# A minibinder against a rolling circle replication-associated protein

The target, from *Allomuricauda oceanensis*, has this sequence: MYTLESNKLVKEWGSWLGSMSWDYFVTITYKFDVTMKQNQRLMNDLSNYLHSSGEGICVFWVTESAYGKAHTHNHMLVMGPNIYRLIFNFFNKRKLISDKFVRFLKYRKNLGANFYVAKYLGSAYTDYGLINTTLK

The 90-residue starting minibinder is: MKVLSEMKEIKKPNRRLYVLKAENEKGKKFKAILILPKDKKATDEDKKKLYEKAKKNVDEMDGDIFMINFGDDGLIMLAPEDVNIDDLDF

Computed backbone of the complex, before any changes:
Amino acid sequence: MYTLESNKLVKEWGSWLGSMSWDYFVTITYKFDVTMKQNQRLMNDLSNYLHSSGEGICVFWVTESAYGKAHTHNHMLVMGPNIYRLIFNFFNKRKLISDKFVRFLKYRKNLGANFYVAKYLGSAYTDYGLINTTLK
Amino acid sequence: MKVLSEMKEIKKPNRRLYVLKAENEKGKKFKAILILPKDKKATDEDKKKLYEKAKKNVDEMDGDIFMINFGDDGLIMLAPEDVNIDDLDF
Repeated sequence: MYTLESNKLVKEWGSWLGSMSWDYFVTITYKFDVTMKQNQRLMNDLSNYLHSSGEGICVFWVTESAYGKAHTHNHMLVMGPNIYRLIFNFFNKRKLISDKFVRFLKYRKNLGANFYVAKYLGSAYTDYGLINTTLK
Repeated sequence: MKVLSEMKEIKKPNRRLYVLKAENEKGKKFKAILILPKDKKATDEDKKKLYEKAKKNVDEMDGDIFMINFGDDGLIMLAPEDVNIDDLDF
């Protein structure tokens, strides 16, 4: 369910995200369902992992939560040196990736991260966050 | 799919790579890479599987990277020709 303030936030986030020079749009399909708390801890672990890489990396992630229950997908805008390797390795080492291909879709600014992100940010059951290794 | 090179074996400290250069039906050039543990050589069947996975998927590529597990301890990567693969030593 969307409110007027939620719609304004979605447009502002979509515009800001669309101004960034992302490398890929990625969907990670989890092998197992995770709770909202588990997903938040997982994203904190991802942040620590990416910070330890020593690379300038930015990740905006969005997951869906069905009434505080299962998340099955994590949608990401990612940028940074060899970012596909870091993202894939983090999830694969934890055996969290399903057996399907993980596709790092080339980001196309004219098709808009805002198309994919705005859809998910407008949901009342969405969780999201930003990882930027150049900030503390 | 048109193969542009013989499959090249590359030994890394932790991995053994098998790299095939090819071109899809849209004229886009890419690399298909089988990544195995350093002590495991690809069989002819493994190389055939790499070729078949590439053939099945590369016509959808336009700058994308595809990654999938290969057996218990390997990986297939399909990547555009300009993606840096020199540090593939997972």

The site combines a target strand running from Val102 to Lys106, adjoining loops that carry Phe101 and Arg108, and a helix presenting Tyr84, Arg85, Phe88 and Asn92. The binder's strand 4 pairs with that target strand through backbone hydrogen bonds, with helix 1, strand 5 and nearby loops adding contacts. All structures and outcomes here are computed by a structural model, so they are plausible but unverified by measurement.

Each mutant is built on the running best, initially the starting design, and compared with it. Changes always refer to binder residues.

## The central strand and its surroundings

The first mutant combines V58I and I68G, and it outperforms the starting design in silico by a wide margin. Position 58, in helix 1, has no steady target contact with either side chain. In strand 4, Ile68 rests against the target's Lys100 and Phe101, whereas glycine only grazes them. Meanwhile the binder's Ile76 and Leu78 gain contact with Phe101, and its Val83 slips off the target's Tyr84. Removing a side chain may let Phe101 settle against strand 5, though neither change is tested alone. Both carry forward in the new running best.

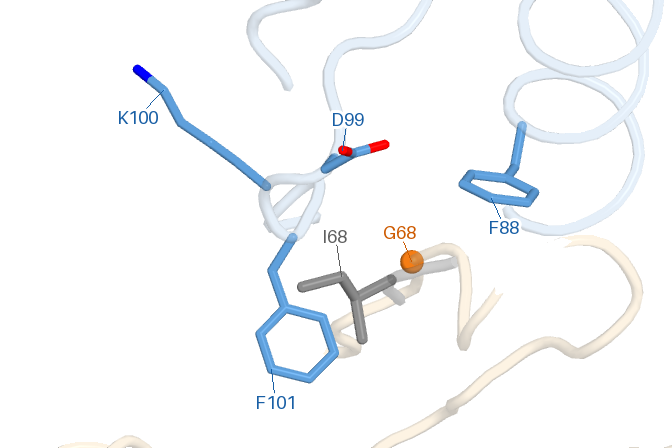
I68G beside target Phe88, Lys100 and Phe101, with the old side chain in gray, the new in orange and target residues in blue. In every panel, a dashed line is a polar contact in that particular model; some don't hold up in repeat predictions, and the text doesn't count them.

G68V with M77H is strongly disfavored by the calculation. Val68 restores bulk but makes little contact. In strand 5, His77 trades methionine's packing on the target's Tyr84 for a hydrogen bond to it and contact with Phe88. The binder shifts, and its Asn57, Phe66 and Asn69 lose contacts. Crowding at 68 or polarity at 77 could be responsible.

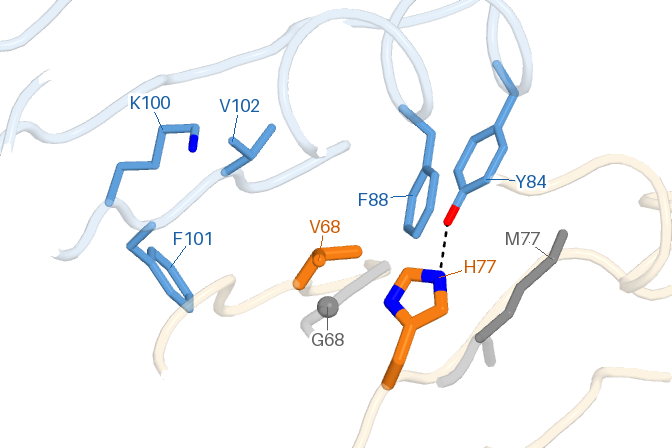
G68V and M77H with target Tyr84, Phe88, Phe101 and Val102.

A42P makes no appreciable difference in silico and is not kept. Neither alanine nor proline steadily touches the target from this loop, which appears to tolerate proline's restricted backbone.

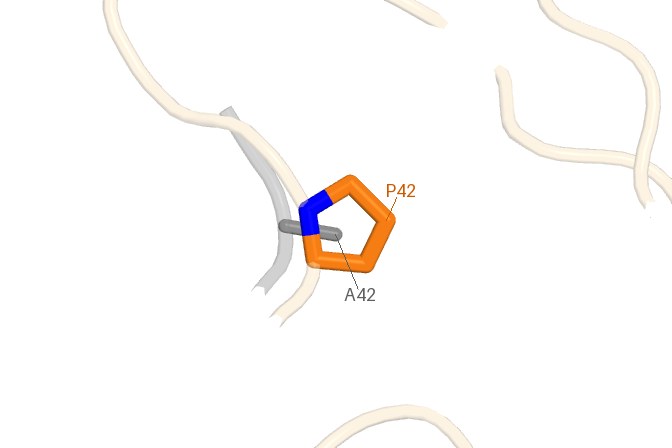
A42P, with no target residue near enough to draw.

Pairing N57M with M67S gives a mutant that underperforms badly in silico. Helix 1 loses the contact between Asn57 and the target's Phe101. In strand 4, Met67 lies against the target's Phe88 and Phe104 and forms a backbone hydrogen bond with Val102; Ser67 keeps none of this. A small polar side chain probably leaves the aromatic surface poorly covered, although N57M may share the cost.

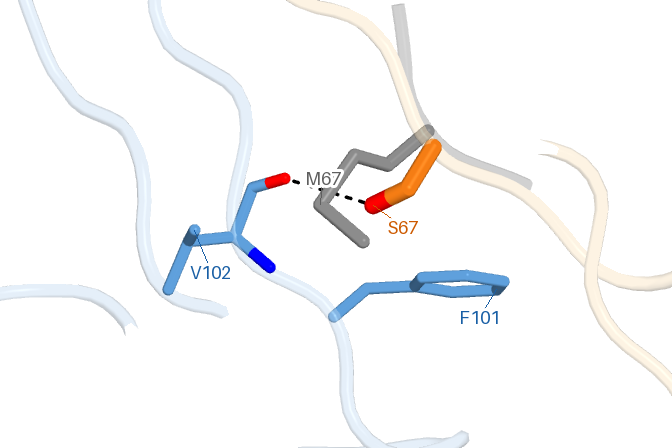
M67S near target Phe101 and Val102, with the old binder laid onto the new pose.

## Strand 4 and the loop leading into it

The calculation heavily disfavors D64F together with G68S. In the running best, the loop residue Asp64 forms a salt bridge with the target's Arg103, touches Leu105 and hydrogen-bonds to the Lys106 backbone. Phenylalanine cannot supply those polar side-chain interactions, and serine adds bulk at 68. The model finds no reliable placement for this mutant, so its contacts cannot be interpreted.

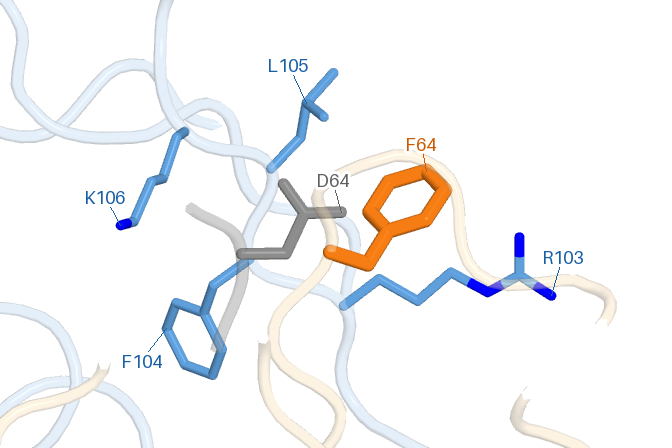
D64F with target Arg103, Phe104, Leu105 and Lys106.

G63E plus M67F underperforms in silico. Unlike glycine, Glu63 leans on the target's Lys106 and forms a salt bridge with Arg108, but the neighboring Asp62 loses its backbone hydrogen bond to that arginine. Phe67 preserves the strand pairing and Phe88 contact while exchanging Phe104 for Arg85, and the binder's Leu75 leaves Phe88. The new contacts seem to come at the expense of existing ones.

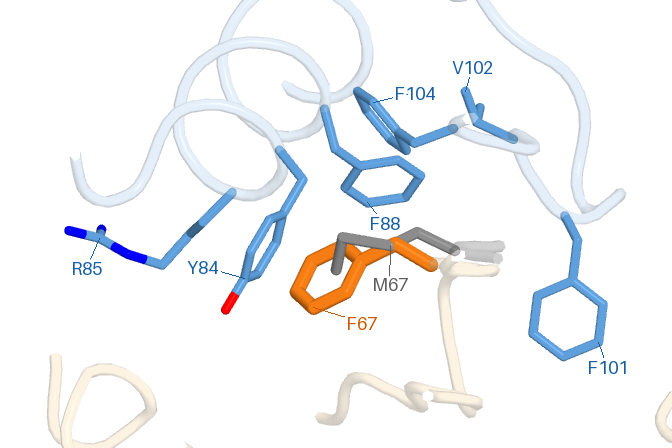
M67F among target Tyr84, Arg85, Phe88, Val102 and Phe104.

The next mutant, N57M with D64I, is disfavored by the calculation. Here Met57 keeps contact with the target's Phe101. Ile64 lies against Arg103 and Leu105 but lacks aspartate's salt bridge and hydrogen bond. The binder's Gly63 gains a backbone bond with Lys106, while Asp62 loses its own with Arg108. Hydrophobic contact may be a poor substitute for an acid in this basic region.

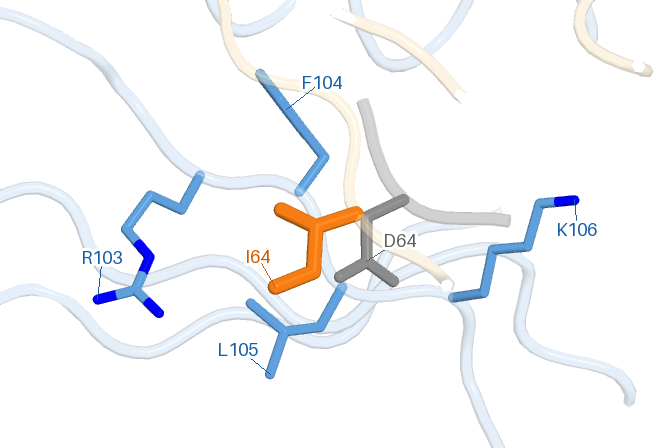
D64I alongside target Arg103, Leu105 and Lys106.

With I65V and N69L, both in strand 4, the design underperforms in silico. Val65 retains isoleucine's contacts with the target's Tyr24 and Tyr84 and its backbone bond with Phe104, though it fills less space. Leu69 cannot reproduce asparagine's hydrogen bond to the target's Asn92 and only brushes the surface. That bond is the more visible loss, but either change could matter.

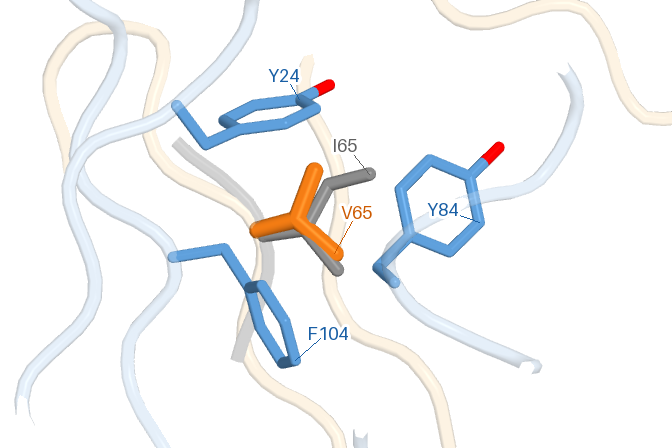
I65V with target Tyr24, Tyr84 and Phe104.

F66W is neither favored nor disfavored by the calculation, and Phe66 stays. Both rings sit against the target's Phe101 and Arg103, so this strand position seems to have room for a larger aromatic. Elsewhere, the binder's Leu88 reaches Tyr84, while Asn57 and Asp64 each give up an interaction.

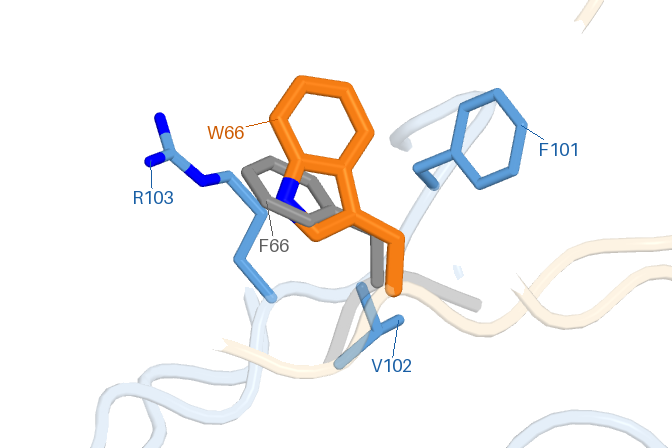
F66W beside target Phe101, Val102 and Arg103.

## The Tyr84 side and the acidic loop

V83I outperforms the running best in silico. Valine in this binder loop scarcely reaches the target's Tyr84, whereas isoleucine, one carbon larger, packs against it. The binder's Asp87 also gains contact with Asn82 and a backbone hydrogen bond to Arg85, although Asp64 loses its salt bridge. Filling the gap probably seats the loop more snugly. Ile83 joins Ile58 and Gly68 in the running best.

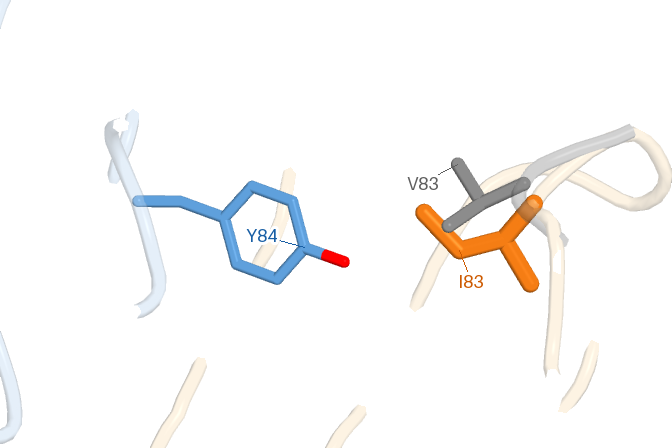
V83I next to target Tyr84.

Together, D62E and D87H are disfavored by the calculation. Glu62 keeps the backbone hydrogen bond to the target's Arg108 but loses the salt bridge despite having the same charge, which suggests that side-chain length matters. In the other loop, His87 hydrogen-bonds to Asn82 but drops the backbone bond to Arg85. The two effects cannot be separated.

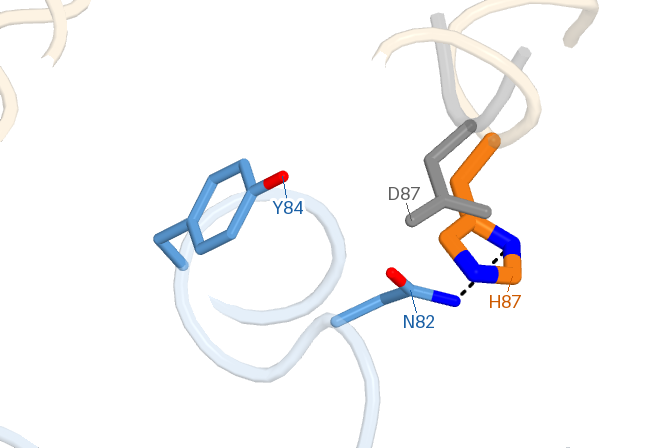
D87H with target Asn82 and Tyr84.

On its own, M77N causes a large drop in performance in silico. Methionine reaches from strand 5 to the target's Tyr84, while the shorter, polar asparagine makes no steady contact. The binder shifts, and its Lys53 and Asn57 leave Phe101. Met77 therefore appears to help position the whole binder, consistent with the earlier shift in the mutant containing histidine here.

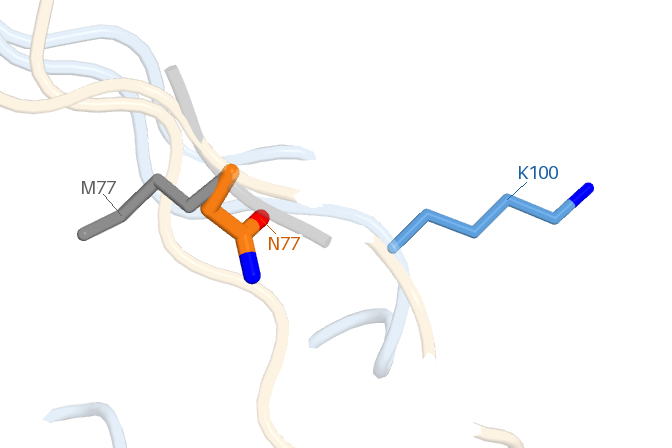
M77N near target Lys100, with the old binder laid onto the new pose.

A mutant carrying E60A and D62G underperforms in silico. Ala60, in helix 1, loses glutamate's salt bridge to the target's Arg103, and Gly62 loses hold of Arg108 entirely. The binder's Asp64 renews its bridge to Arg103, but Asp87 loses its contacts. One recovered charge pair apparently does not make up for removing two acids.

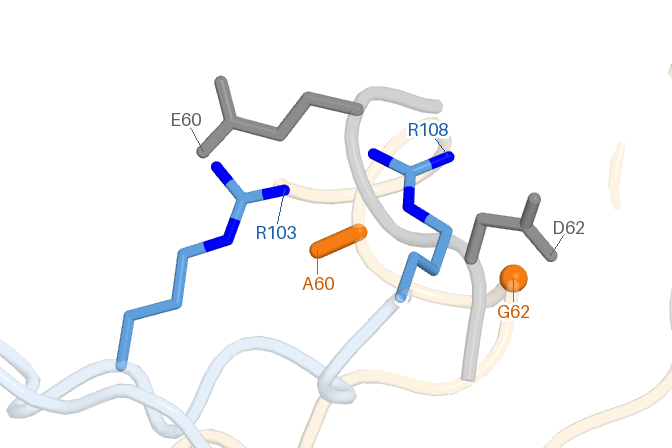
E60A and D62G with target Arg103 and Arg108.

The calculation disfavors the single change D62Q. Glutamine preserves the backbone hydrogen bond to the target's Arg108 and replaces the salt bridge with a neutral hydrogen bond. This isolates position 62 and supports a preference for aspartate there. Given the glutamate mutant, both charge and reach may contribute.

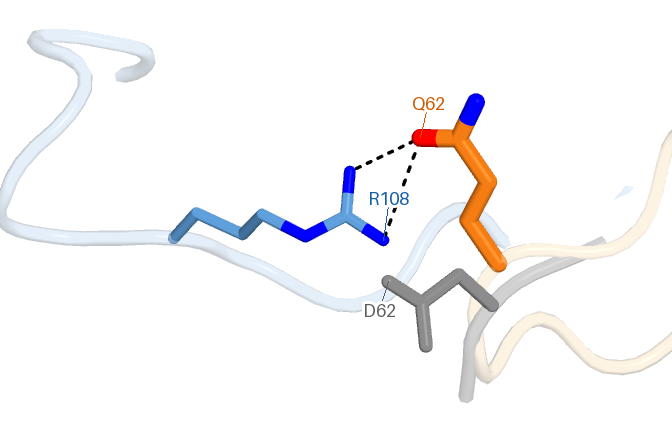
D62Q beside target Arg108.

## The aromatic patches

M67L with F90M performs about as well as the running best in silico and is not adopted. Leu67 keeps the backbone bond with the target's Val102 and the contact with Phe88, exchanging Tyr84 for Arg85. At the binder's C-terminus, Met90 rests on Arg85 as phenylalanine does. Both positions seem to accept these hydrophobic substitutes, even though the binder's Arg15 now comes close to the like-charged Arg85.

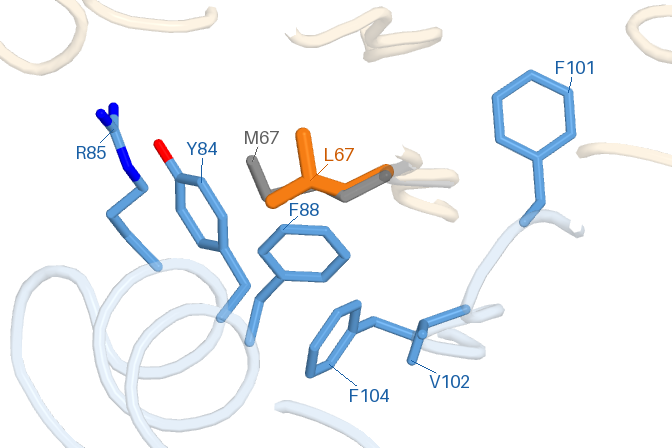
M67L among target Tyr84, Arg85, Phe88 and Val102.

E60W combined with M77F underperforms in silico. Trp60 makes a backbone hydrogen bond to the target's Arg103 but cannot form a salt bridge. Phe77 still meets Tyr84, yet the binder's Ile83 loses contact with that ring. A rigid aromatic at 77 may crowd its neighbor, or the missing charge at 60 may account for the result.

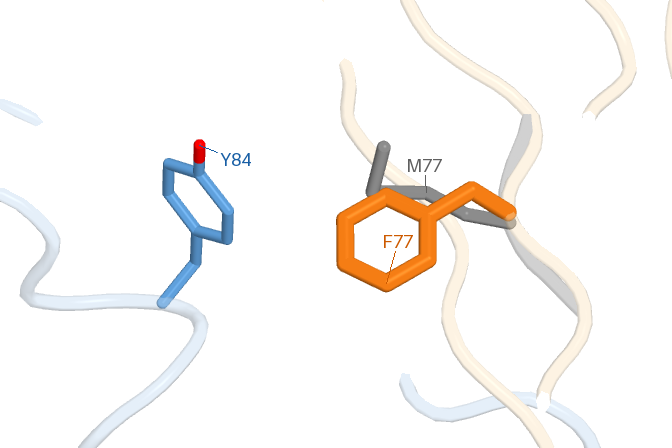
M77F against target Tyr84.

L78R is sharply disfavored by the calculation. Leu78, in strand 5, packs against the target's Phe101, while arginine finds no steady partner, and the binder's Asn57 also loses Phe101. A long, charged side chain probably disrupts the largely hydrophobic cradle around this ring.

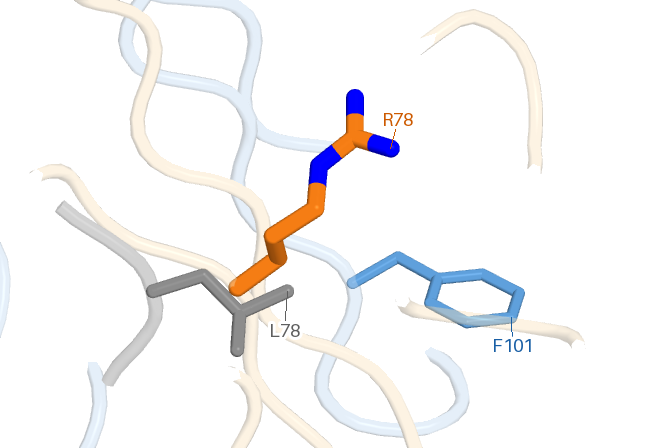
L78R near target Phe101.

The mutant with F66R and N69P underperforms in silico. Arg66 still touches the target's Phe101 and Arg103 but brings a positive charge close to the latter. Pro69 contacts the target's Ile97 instead of hydrogen-bonding to Asn92, and proline generally suits strands poorly. Repulsion, backbone strain and the lost bond are all plausible causes.

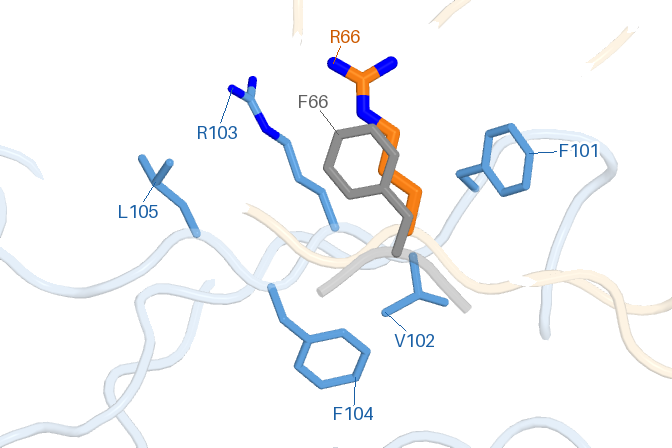
F66R with target Phe101, Arg103 and neighboring strand residues.

## The whole interface

The best design overall carries V58I, I68G and V83I. It far outperforms the start in silico, and its interface is predicted with confidence: MKVLSEMKEIKKPNRRLYVLKAENEKGKKFKAILILPKDKKATDEDKKKLYEKAKKNIDEMDGDIFMGNFGDDGLIMLAPEDINIDDLDF

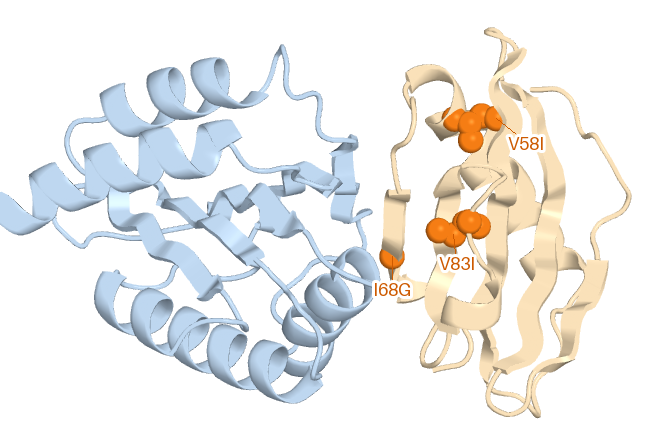
The final complex, with the target in pale blue, the binder in pale orange and side chains that differ from the start as orange spheres.

The predictions favor a binder that pairs its strand with the target's Val102 and Phe104, through positions 67 and 65, and covers the aromatic residues on either side. Around the target's Tyr84 and Phe88, they favor hydrophobic side chains: Ile65, methionine or leucine at 67, Leu75, Met77 and Ile83. Around the target's Phe101, they favor an aromatic at 66, Ile76 and Leu78, with glycine at 68 probably leaving room. Single changes give the clearest evidence for Met77, Leu78 and Ile83.

At the edges, the calculation favors Asp62 facing the target's Arg108. Less certainly, it favors Glu60 near Arg103, Asp64 near the Lys106 backbone and Asn69 opposite Asn92. The predictions argue against polar or charged replacements at 67, 77 and 78, added bulk at 68, positive charge beside the target's Arg103, and removal of the acids facing its arginines.